# Fitting a nanobody to a peptidase inhibitor family I36 protein

This site asks a binder to handle several kinds of chemistry in a small space. Tyrosine rings and a methionine offer nonpolar surface, nearby glutamates carry negative charge, and glycine-containing loops expose backbone that trades its water for new partners on binding. The target is a peptidase inhibitor family I36 protein, and the binder is a nanobody. All structures and outcomes here are computational estimates, and none has been measured.

Target sequence: MRLRAAATTAVFAALLTAVAPTATAEPTTPHVATPPGRICFWTKPGMMGQSWCYGPPGYAEAENGTQRNAYSFESRYNGTVYAISYGAGSSCVYREIRGDDYDENWTAWATKLDGVSHETMGCEPG

Starting nanobody: QVQLVESGGGLVQPGGSLRLSCVDSRSILNAYSINWYRQAPGKERELVAALTRSGFPLYADSVKGRFTISRDNAKNTVYLQMRDLKPEDTAVYYCNLLSSSSGSKDPWGQGTQVTVSS

Predicted structure:
């Protein structure tokens, strides 16, 4: 007399639960490494799409399709720079970017980015 | 090799005016942001003004309202019009190009001396 059939059906339920541990969030890091000393911007969230990288010093206008179209950024510069947005007349605003700063979904500034400077350039915080 | 040449500096009294010129032999001024810097003795070089490729002007706080940057593409020249000059504006002034895509900077030129003497 062999009573073995009931134990095998429980094994399938255990296997399904073992496949479900995808709840651990992966660290969100860019696959394309931002060069040391640079601040990079991407046209899509999550450091995806076209990119442009700024290196201090000076002012540079955003390139490679990232002007007014930068949905993520990452800084690997050991210092502060300022994202600049032009306003009406000669007005402008800035967003401070510190050396450990990043945003994988930069919706607040995605359509505002015009360029980057290592100085505030007489702009107001915005 | 130096590609940008600064000129127009001189000695002026406080409250006076000067117009600096930055001439580019490569005819590429409209392809890059043009930055003006200055360096006083014993100090680091500081960014003073920039003119974007789209022609938007930016200024450091210390000069905003007194300096005006502009470009004349027909002459391959960027100007820095300085008004209401102060002794603290005394420095050698340099222009330079910055493009992140090239990753390179031009060598610094000779610059042009501005001296504001009370």
């Amino acid at each position: 007399m062999r009573l073995r059939a009931a134990a095998t059906t429980a094994v399938f339920a255990a296997l399904l639960t073992a496949v479900a541990p995808t709840a651990t969030a992966e660290p969100t890091t860019p696959h394309v490494a931002t060069p040391p000393g640079r601040i990079c911007f991407w046209t899509k969230p999550g450091m995806m799409g076209q990119s442009w990288c700024y290196g201090p010093p000076g002012y540079a206008e955003a390139e490679n399709g990232t002007q007014r179209n930068a949905y993520s950024f990452e800084s690997r510069y050991n210092g502060t720079v300022y994202a600049i947005s032009y306003g009406a007349g000669s007005s402008c605003v800035y967003r401070e970017i510190r050396g450990d700063d990043y945003d994988e979904n930069w919706t607040a500034w995605a359509t505002k980015l015009d360029g980057v400077s290592h100085e505030t350039m007489g702009c107001e915080p915005g | 090799q130096v590609q940008l040449v600064e000129s127009g500096g001189g000695l002026v009294q406080p409250g006076g005016s000067l117009r600096l010129s930055c001439v580019d032999s490569r005819s590429i001024l409209n392809a890059y942001s043009i930055n003006w810097y200055r360096q006083a003795p014993g100090k680091e070089r500081e960014l003073v003004a920039a003119l974007t490729r789209s022609g938007f002007p930016l200024y450091a706080d210390s000069v905003k309202g007194r300096f005006t940057i502009s470009r004349d593409n027909a002459k391959n020249t960027v100007y820095l019009q300085m008004r209401d000059l102060k002794p603290e504006d005394t420095a050698v002034y340099y222009c330079n190009l910055l493009s992140s895509s090239s990753g390179s900077k031009d060598p610094w030129g000779q610059g042009t001396q501005v001296t504001v003497s009370s």

Numbering runs sequentially along each chain, not by an antibody scheme. Both chains have a Tyr59, so watch which is meant. Every replacement is in the binder, and each mutant is built on and compared with the current lead, initially the starting sequence.

## Ala50Met and Lys105Phe

Owing to Ala50Met and Lys105Phe, the complex is predicted to weaken sharply. In the lead, Ala50 in CDR2 rests against target Tyr59, and Lys105 in CDR3 against target Pro57. The mutant has no reliable pose, so its contacts are unknown. Methionine may crowd a space suited to a methyl group, but the phenylalanine could also be responsible. Neither is kept.

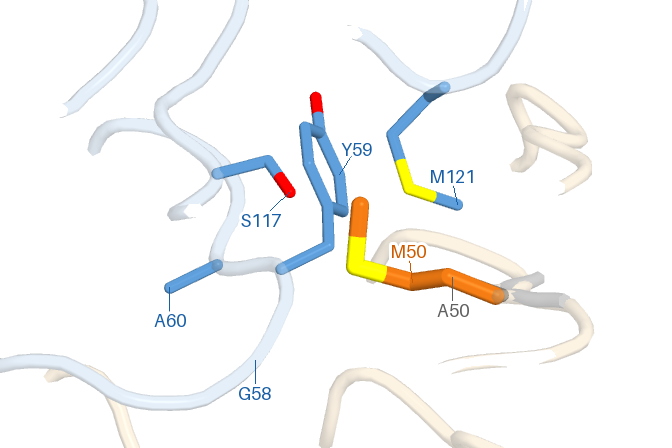
Ala50Met, laid onto the earlier pose near target Tyr59, Ala60 and Met121, with the old side chain gray, the new one orange and target residues blue. Only one of the repeated predictions is pictured each time, with dashes for its possible hydrogen bonds; the description keeps to bonds found in a majority of the models.

## Leu58Val and Tyr59Asp

Should the binder carry Leu58Val and Tyr59Asp, its predicted affinity falls steeply. Within CDR2, Leu58 lies against target Tyr59 and Met121, while binder Tyr59 makes a backbone-to-backbone hydrogen bond with target Gly122. Again no dependable pose emerges. Valine may fit the nonpolar patch less well, and aspartate may unsettle the neighboring backbone. The lead stands.

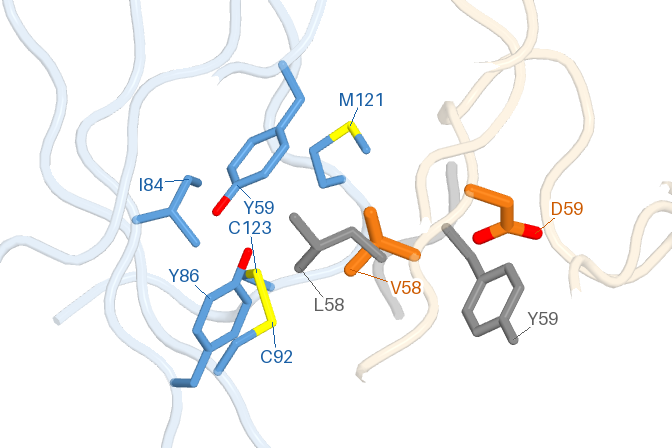
Leu58Val and Tyr59Asp near target Tyr59, Tyr86 and Met121.

## Arg53Asp and Ser100Lys

With Arg53Asp and Ser100Lys in place, the binder is predicted to underperform the current lead. Arg53 in CDR2 forms a salt bridge with target Glu61 and hydrogen-bonds to the backbone of Ala62. Aspartate instead puts negative charge near target Glu61 and Glu63, a likely source of repulsion.

In CDR3, Ser100 only grazes the target, whereas lysine contacts target Glu63 and bonds through its backbone to Trp52. Binder Ser33 also loses contact with target Tyr59. Both replacements are dropped.

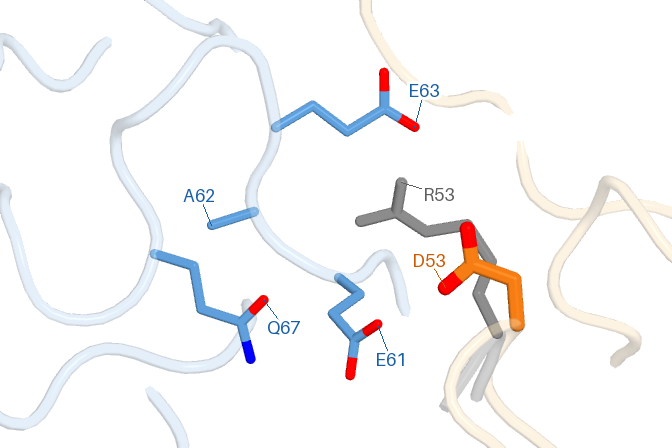
Arg53Asp beside target Glu61, Ala62 and Glu63.

## Thr52Arg and Tyr59Arg

The modeled complex suggests that Thr52Arg with Tyr59Arg greatly loosens binding. Thr52 in CDR2 nestles among target Tyr59, Glu61 and Tyr86, and binder Tyr59 holds the backbone link to target Gly122. The mutant cannot be placed with confidence. Arginine at 52 may be too bulky despite the nearby glutamate, though its effect is not separated from the change at 59. The lead is unchanged.

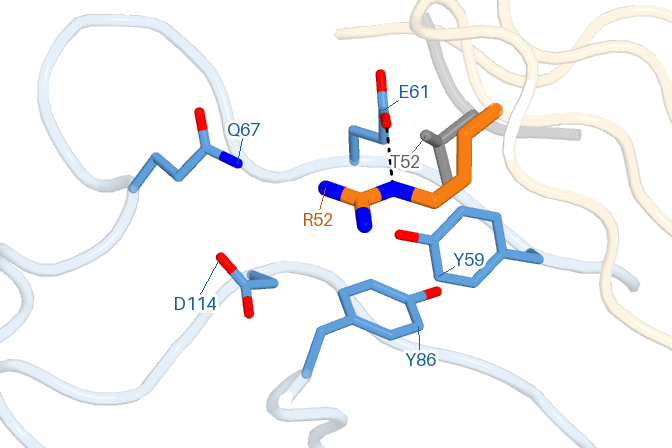
Thr52Arg among target Tyr59, Glu61 and Tyr86.

## Phe56Arg and Leu98Tyr

The Phe56Arg, Leu98Tyr variant is predicted to be a much stronger binder than the current lead. Phe56 in CDR2 lies against target Tyr86 and Ser90. Arginine keeps the Tyr86 contact and adds hydrogen bonds to the backbone of Gly87, Gly89 and Ser91, which a phenyl ring cannot donate.

In CDR3, Leu98 reaches only target Ala60. Tyrosine also covers target Tyr54 and Tyr59 and hydrogen-bonds to the Gly55 backbone. Both new side chains combine packing with polar contact, so either could contribute. This mutant becomes the lead.

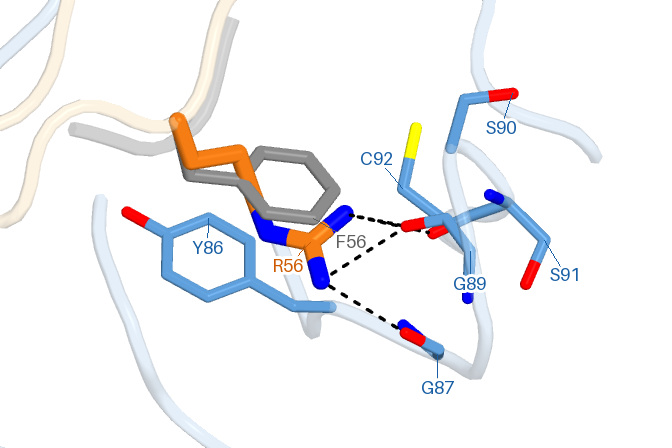
Phe56Arg beside target Tyr86, Gly87, Gly89 and Ser91.

## Tyr98Leu and Lys105Ser

If Tyr98Leu and Lys105Ser go ahead, the current lead is expected to remain by far the better binder. Back as leucine, residue 98 retains only target Ala60, giving up the aromatic contacts and the Gly55 bond. Neither lysine nor serine at 105 touches the target consistently here, which points toward the lost tyrosine. The mutant is set aside.

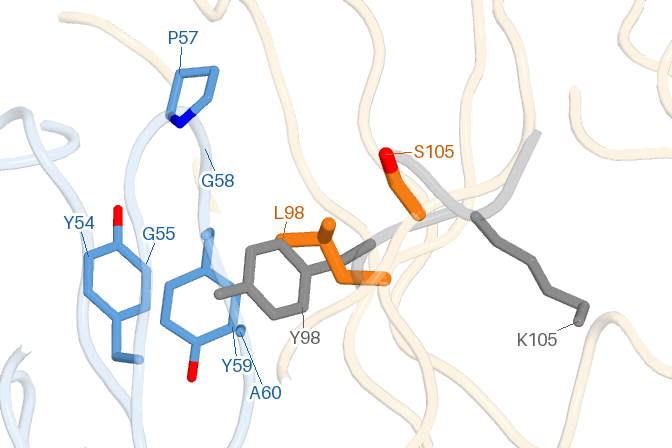
Tyr98Leu and Lys105Ser near target Tyr54, Gly55, Pro57 and Ala60.

## Tyr98Ser and Gly103Val

Owing to Tyr98Ser and Gly103Val, the modeled complex weakens. Serine at 98 also keeps only target Ala60, its hydroxyl presumably too close to the main chain to stand in for tyrosine's. Gly103 in CDR3 brushes target Gly55 and Pro57, while valine finds no lasting contact. Neither is adopted.

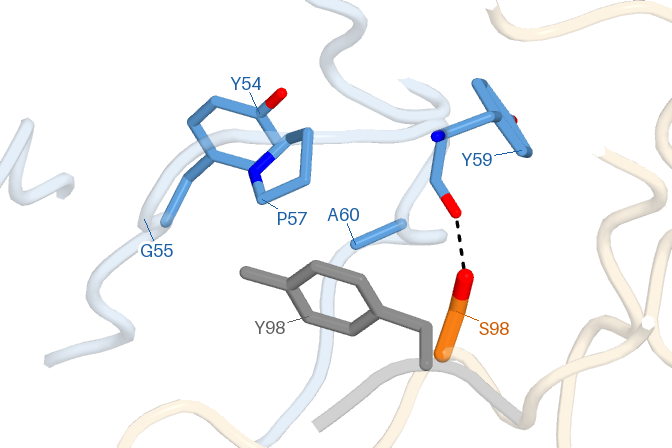
Tyr98Ser near target Tyr54, Gly55, Tyr59 and Ala60.

## Asn35Asp and Leu58Val

Should the binder carry Asn35Asp and Leu58Val, its affinity is expected to drop sharply. Asn35 in CDR1 touches target Tyr59 and hydrogen-bonds to its backbone, while Leu58 spans target Tyr59 and Met121. No trustworthy pose is found, as with the earlier Val58 mutant. That casts suspicion on valine, but a partly buried charge at 35 could be costly too. The lead stays.

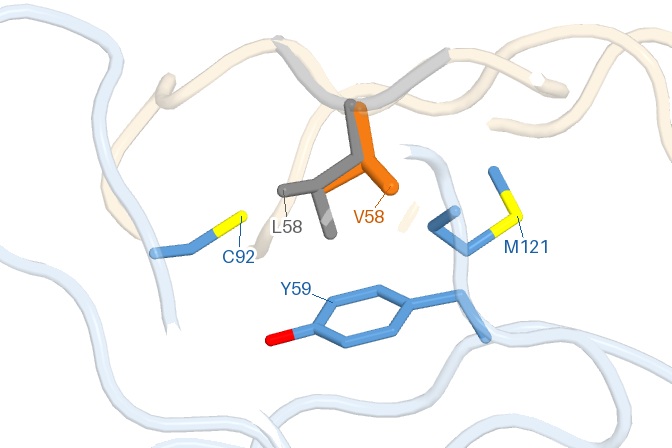
Leu58Val, laid onto the earlier pose beside target Tyr59, Cys92 and Met121.

## Ser54Ile and Tyr98Ile

With Ser54Ile and Tyr98Ile in place, the binder appears in the model to fall far short of the current lead. Ser54 in CDR2 skims target Glu61, and isoleucine there makes no stable contact. Ile98, like leucine, reaches only target Ala60, suggesting that hydrophobicity alone cannot replace tyrosine. Both are discarded.

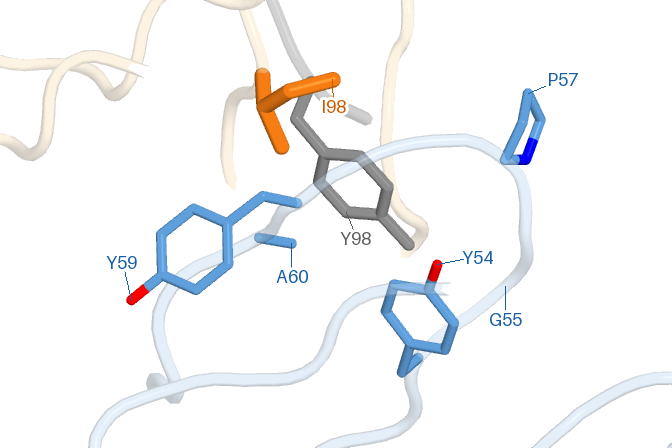
Tyr98Ile near target Tyr54, Gly55, Tyr59 and Ala60.

## Ser33Thr and Arg56Lys

The modeled complex suggests that Ser33Thr with Arg56Lys leaves binding about the same. Threonine in CDR1 contacts target Tyr59 just as serine does. Lysine stays against target Tyr86 but lacks arginine's bonds to the Gly87, Gly89 and Ser91 backbone, and binder Arg53 loses its bond to target Ala62.

Those hydrogen bonds may be worth less than they look, or threonine may compensate. The lead keeps Ser33 and Arg56.

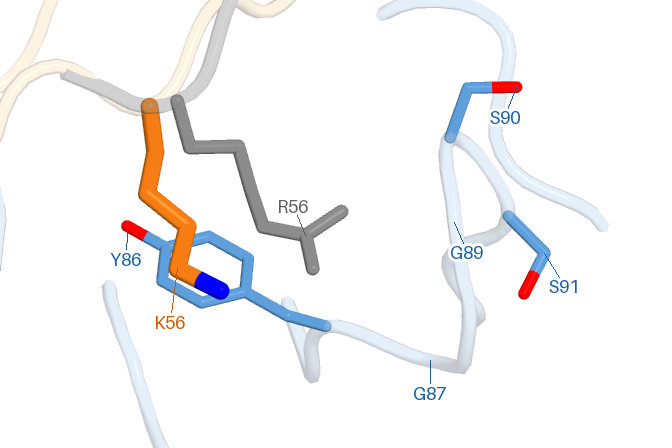
Arg56Lys beside target Tyr86, Gly87, Gly89 and Ser91.

## Tyr98Gly and Ser100Pro

The Tyr98Gly, Ser100Pro variant is a weaker predicted binder than the current lead. Glycine gives up the ring's contacts and only grazes target Tyr59, while residue 100 switches its backbone hydrogen bond from target Arg38 to Trp52.

CDR3 finds new backbone partners: binder Ser101 and Ser102 bond to target Gly55, and binder Gly103 to target Pro57. These apparently do not make up for the missing tyrosine, and binder Arg53 also lets go of target Ala62. Neither replacement is retained.

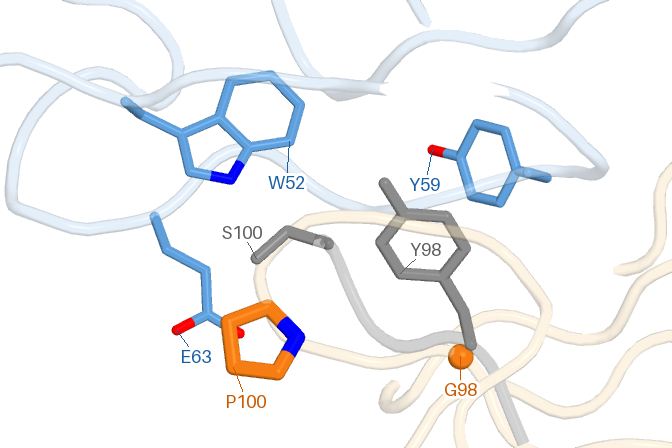
Ser100Pro and Tyr98Gly near target Trp52, Tyr59 and Glu63, with the old binder laid onto the new pose.

## Asn35Asp and Tyr59Asn

If Asn35Asp and Tyr59Asn go ahead, the current lead is predicted to bind far better than the mutant. Yet Asp35 keeps asparagine's packing and hydrogen bond with target Tyr59, and Asn59 keeps the backbone link to target Gly122. Only binder Tyr98's contact with target Tyr59 disappears.

The contacts do not explain so large a change. Stripping water from a carboxylate, or losing the binder's own ring at 59, might. The lead holds.

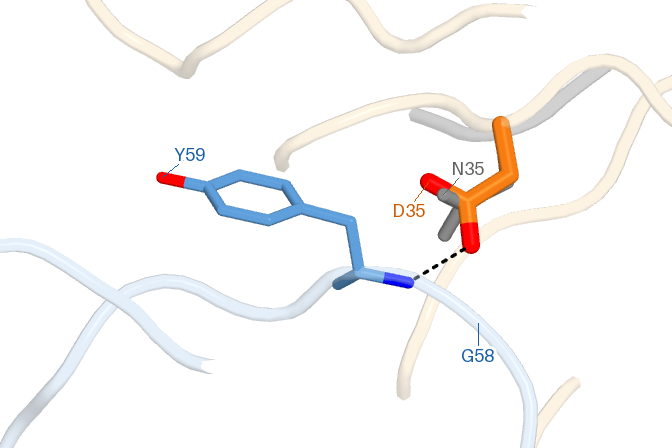
Asn35Asp beside target Gly58 and Tyr59.

## Leu58Ser and Gly103Asn

Owing to Leu58Ser and Gly103Asn, the complex is computed to weaken greatly. Serine at 58 still touches target Met121 and gains a hydrogen bond to Tyr86, but leaves target Tyr59. A polar bond seems a poor trade for leucine's nonpolar cover.

Residue 103 goes from light contact with target Gly55 and Pro57 to light contact with Arg38, and binder Arg56 loses its bond to target Ser91. Both replacements are left behind.

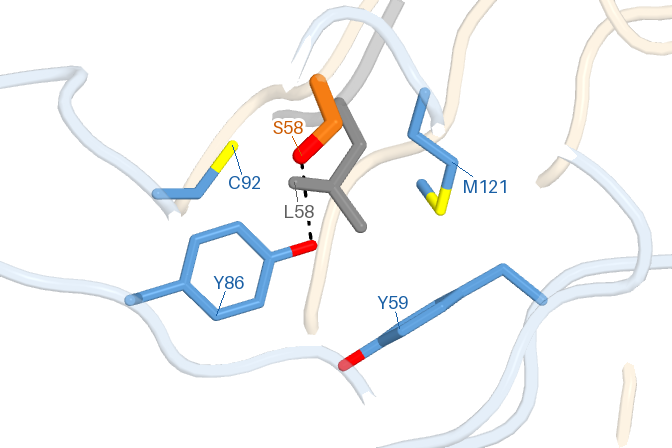
Leu58Ser among target Tyr59, Tyr86 and Met121.

## Ser33Val and Lys105Ser

Should the binder carry Ser33Val and Lys105Ser, its predicted affinity rises. Valine keeps serine's contact with target Tyr59 and extends it to Glu61, plausibly filling the space better. Ser105 hydrogen-bonds to the backbone of target Pro57, where lysine has no consistent partner.

The gain comes even though binder Arg53 loses its bond to target Ala62 and binder Tyr98 no longer packs against target Tyr59. Neither replacement can take sole credit, and both enter the new lead.

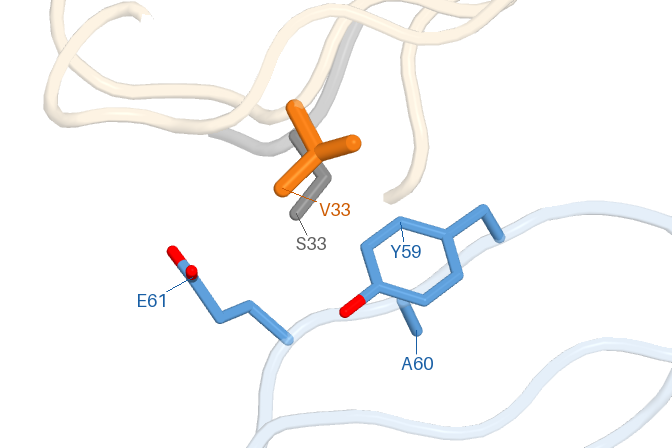
Ser33Val beside target Tyr59, Ala60 and Glu61.

## Leu58Tyr and Ser100Arg

With Leu58Tyr and Ser100Arg in place, the binder is expected to underperform the current lead by a wide margin. Ser100 now hydrogen-bonds to target Glu63, and arginine turns that into a salt bridge. However, Tyr58 keeps only target Met121 and loses target Tyr59.

Binder Asn35 and framework Leu47 also stop packing against target Tyr59, and Leu47 leaves target Gly58. The larger ring may be prying this region apart, at a cost the salt bridge does not cover. The lead is kept.

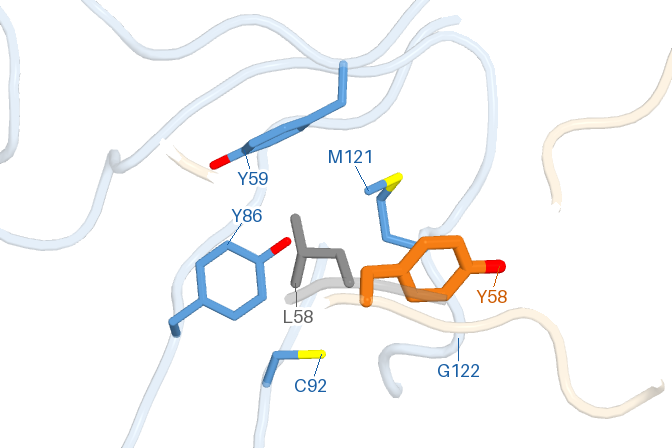
Leu58Tyr near target Tyr59, Tyr86 and Met121.

## Val33Tyr and Tyr59Val

The modeled complex suggests that Val33Tyr with Tyr59Val loosens binding. Tyr33 reaches out to hydrogen-bond with target Glu63 but abandons valine's packing on target Tyr59 and Glu61, so it may be too large for that spot. Val59 preserves the backbone link to target Gly122.

Nearby, binder Leu47 trades target Tyr59 for Glu119, while binder Thr52 gains contact with target Tyr59. Neither replacement goes forward.

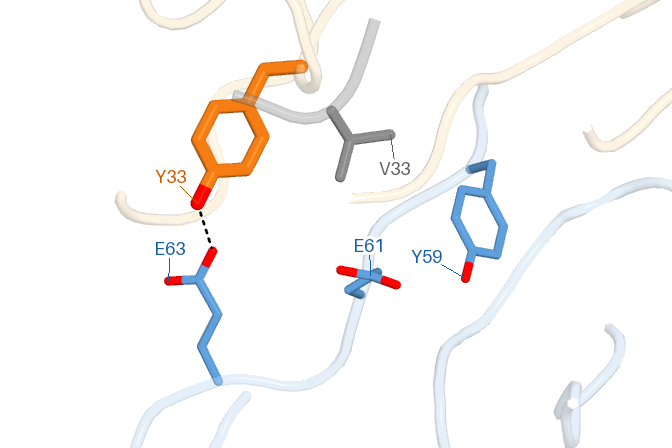
Val33Tyr near target Tyr59, Glu61 and Glu63.

## Arg53His and Tyr98Phe

The Arg53His, Tyr98Phe variant is predicted to bind more weakly than the current lead. Arg53 forms salt bridges with target Glu61 and Glu63, whereas the shorter, mostly neutral histidine only hydrogen-bonds to Glu61. Phe98 lies against target Tyr54, Gly55 and Ala60 but has no hydroxyl for the Gly55 backbone.

Binder Ser105 also loses its bond to target Pro57. Any of these polar losses could matter, and the lead stays as it is.

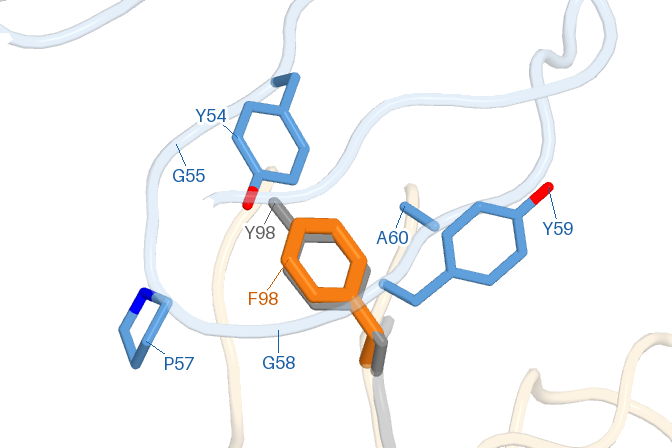
Tyr98Phe near target Tyr54, Gly55 and Ala60.

## What this target wants from a binder

The best design overall carries Ser33Val, Phe56Arg, Leu98Tyr and Lys105Ser. It has a confidently modeled interface and is predicted to bind far better than the starting nanobody.

Final sequence: QVQLVESGGGLVQPGGSLRLSCVDSRSILNAYVINWYRQAPGKERELVAALTRSGRPLYADSVKGRFTISRDNAKNTVYLQMRDLKPEDTAVYYCNLYSSSSGSSDPWGQGTQVTVSS

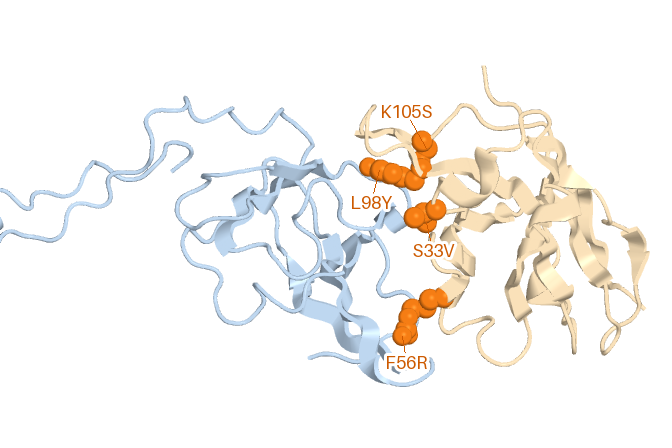
The whole final complex, with the target pale blue, the binder pale orange and the side chains that differ from the start as orange spheres.

Because replacements come in pairs, single-position preferences are inferences. The predictions favor a close fit around target Tyr59, supplied by binder Val33, Asn35, Leu47, Ala50 and Leu58, with Thr52 alongside. Leucine looks well matched to position 58, where mutants with valine, serine or tyrosine all fare far worse. Bulk at 33, 50 or 52 and aspartate at 35 also accompany predicted losses.

At binder position 98, the predictions favor tyrosine, which both packs against target Tyr54 and bonds to the Gly55 backbone. They favor arginine at 53, facing target Glu61 and Glu63, over an acid or histidine. At 56, a long basic side chain against target Tyr86 appears suitable, whether arginine or lysine.

Target backbone provides further anchors: Gly58 for binder Tyr37, Pro57 for binder Ser105, and Gly122 for binder Lys64 and Tyr59. Every mutant replacing the binder's Tyr59 fares worse, even when its backbone bond survives. Overall, the predictions favor polar contacts that leave the packing intact, and disfavor buying a hydrogen bond or salt bridge at the expense of the fit around target Tyr59.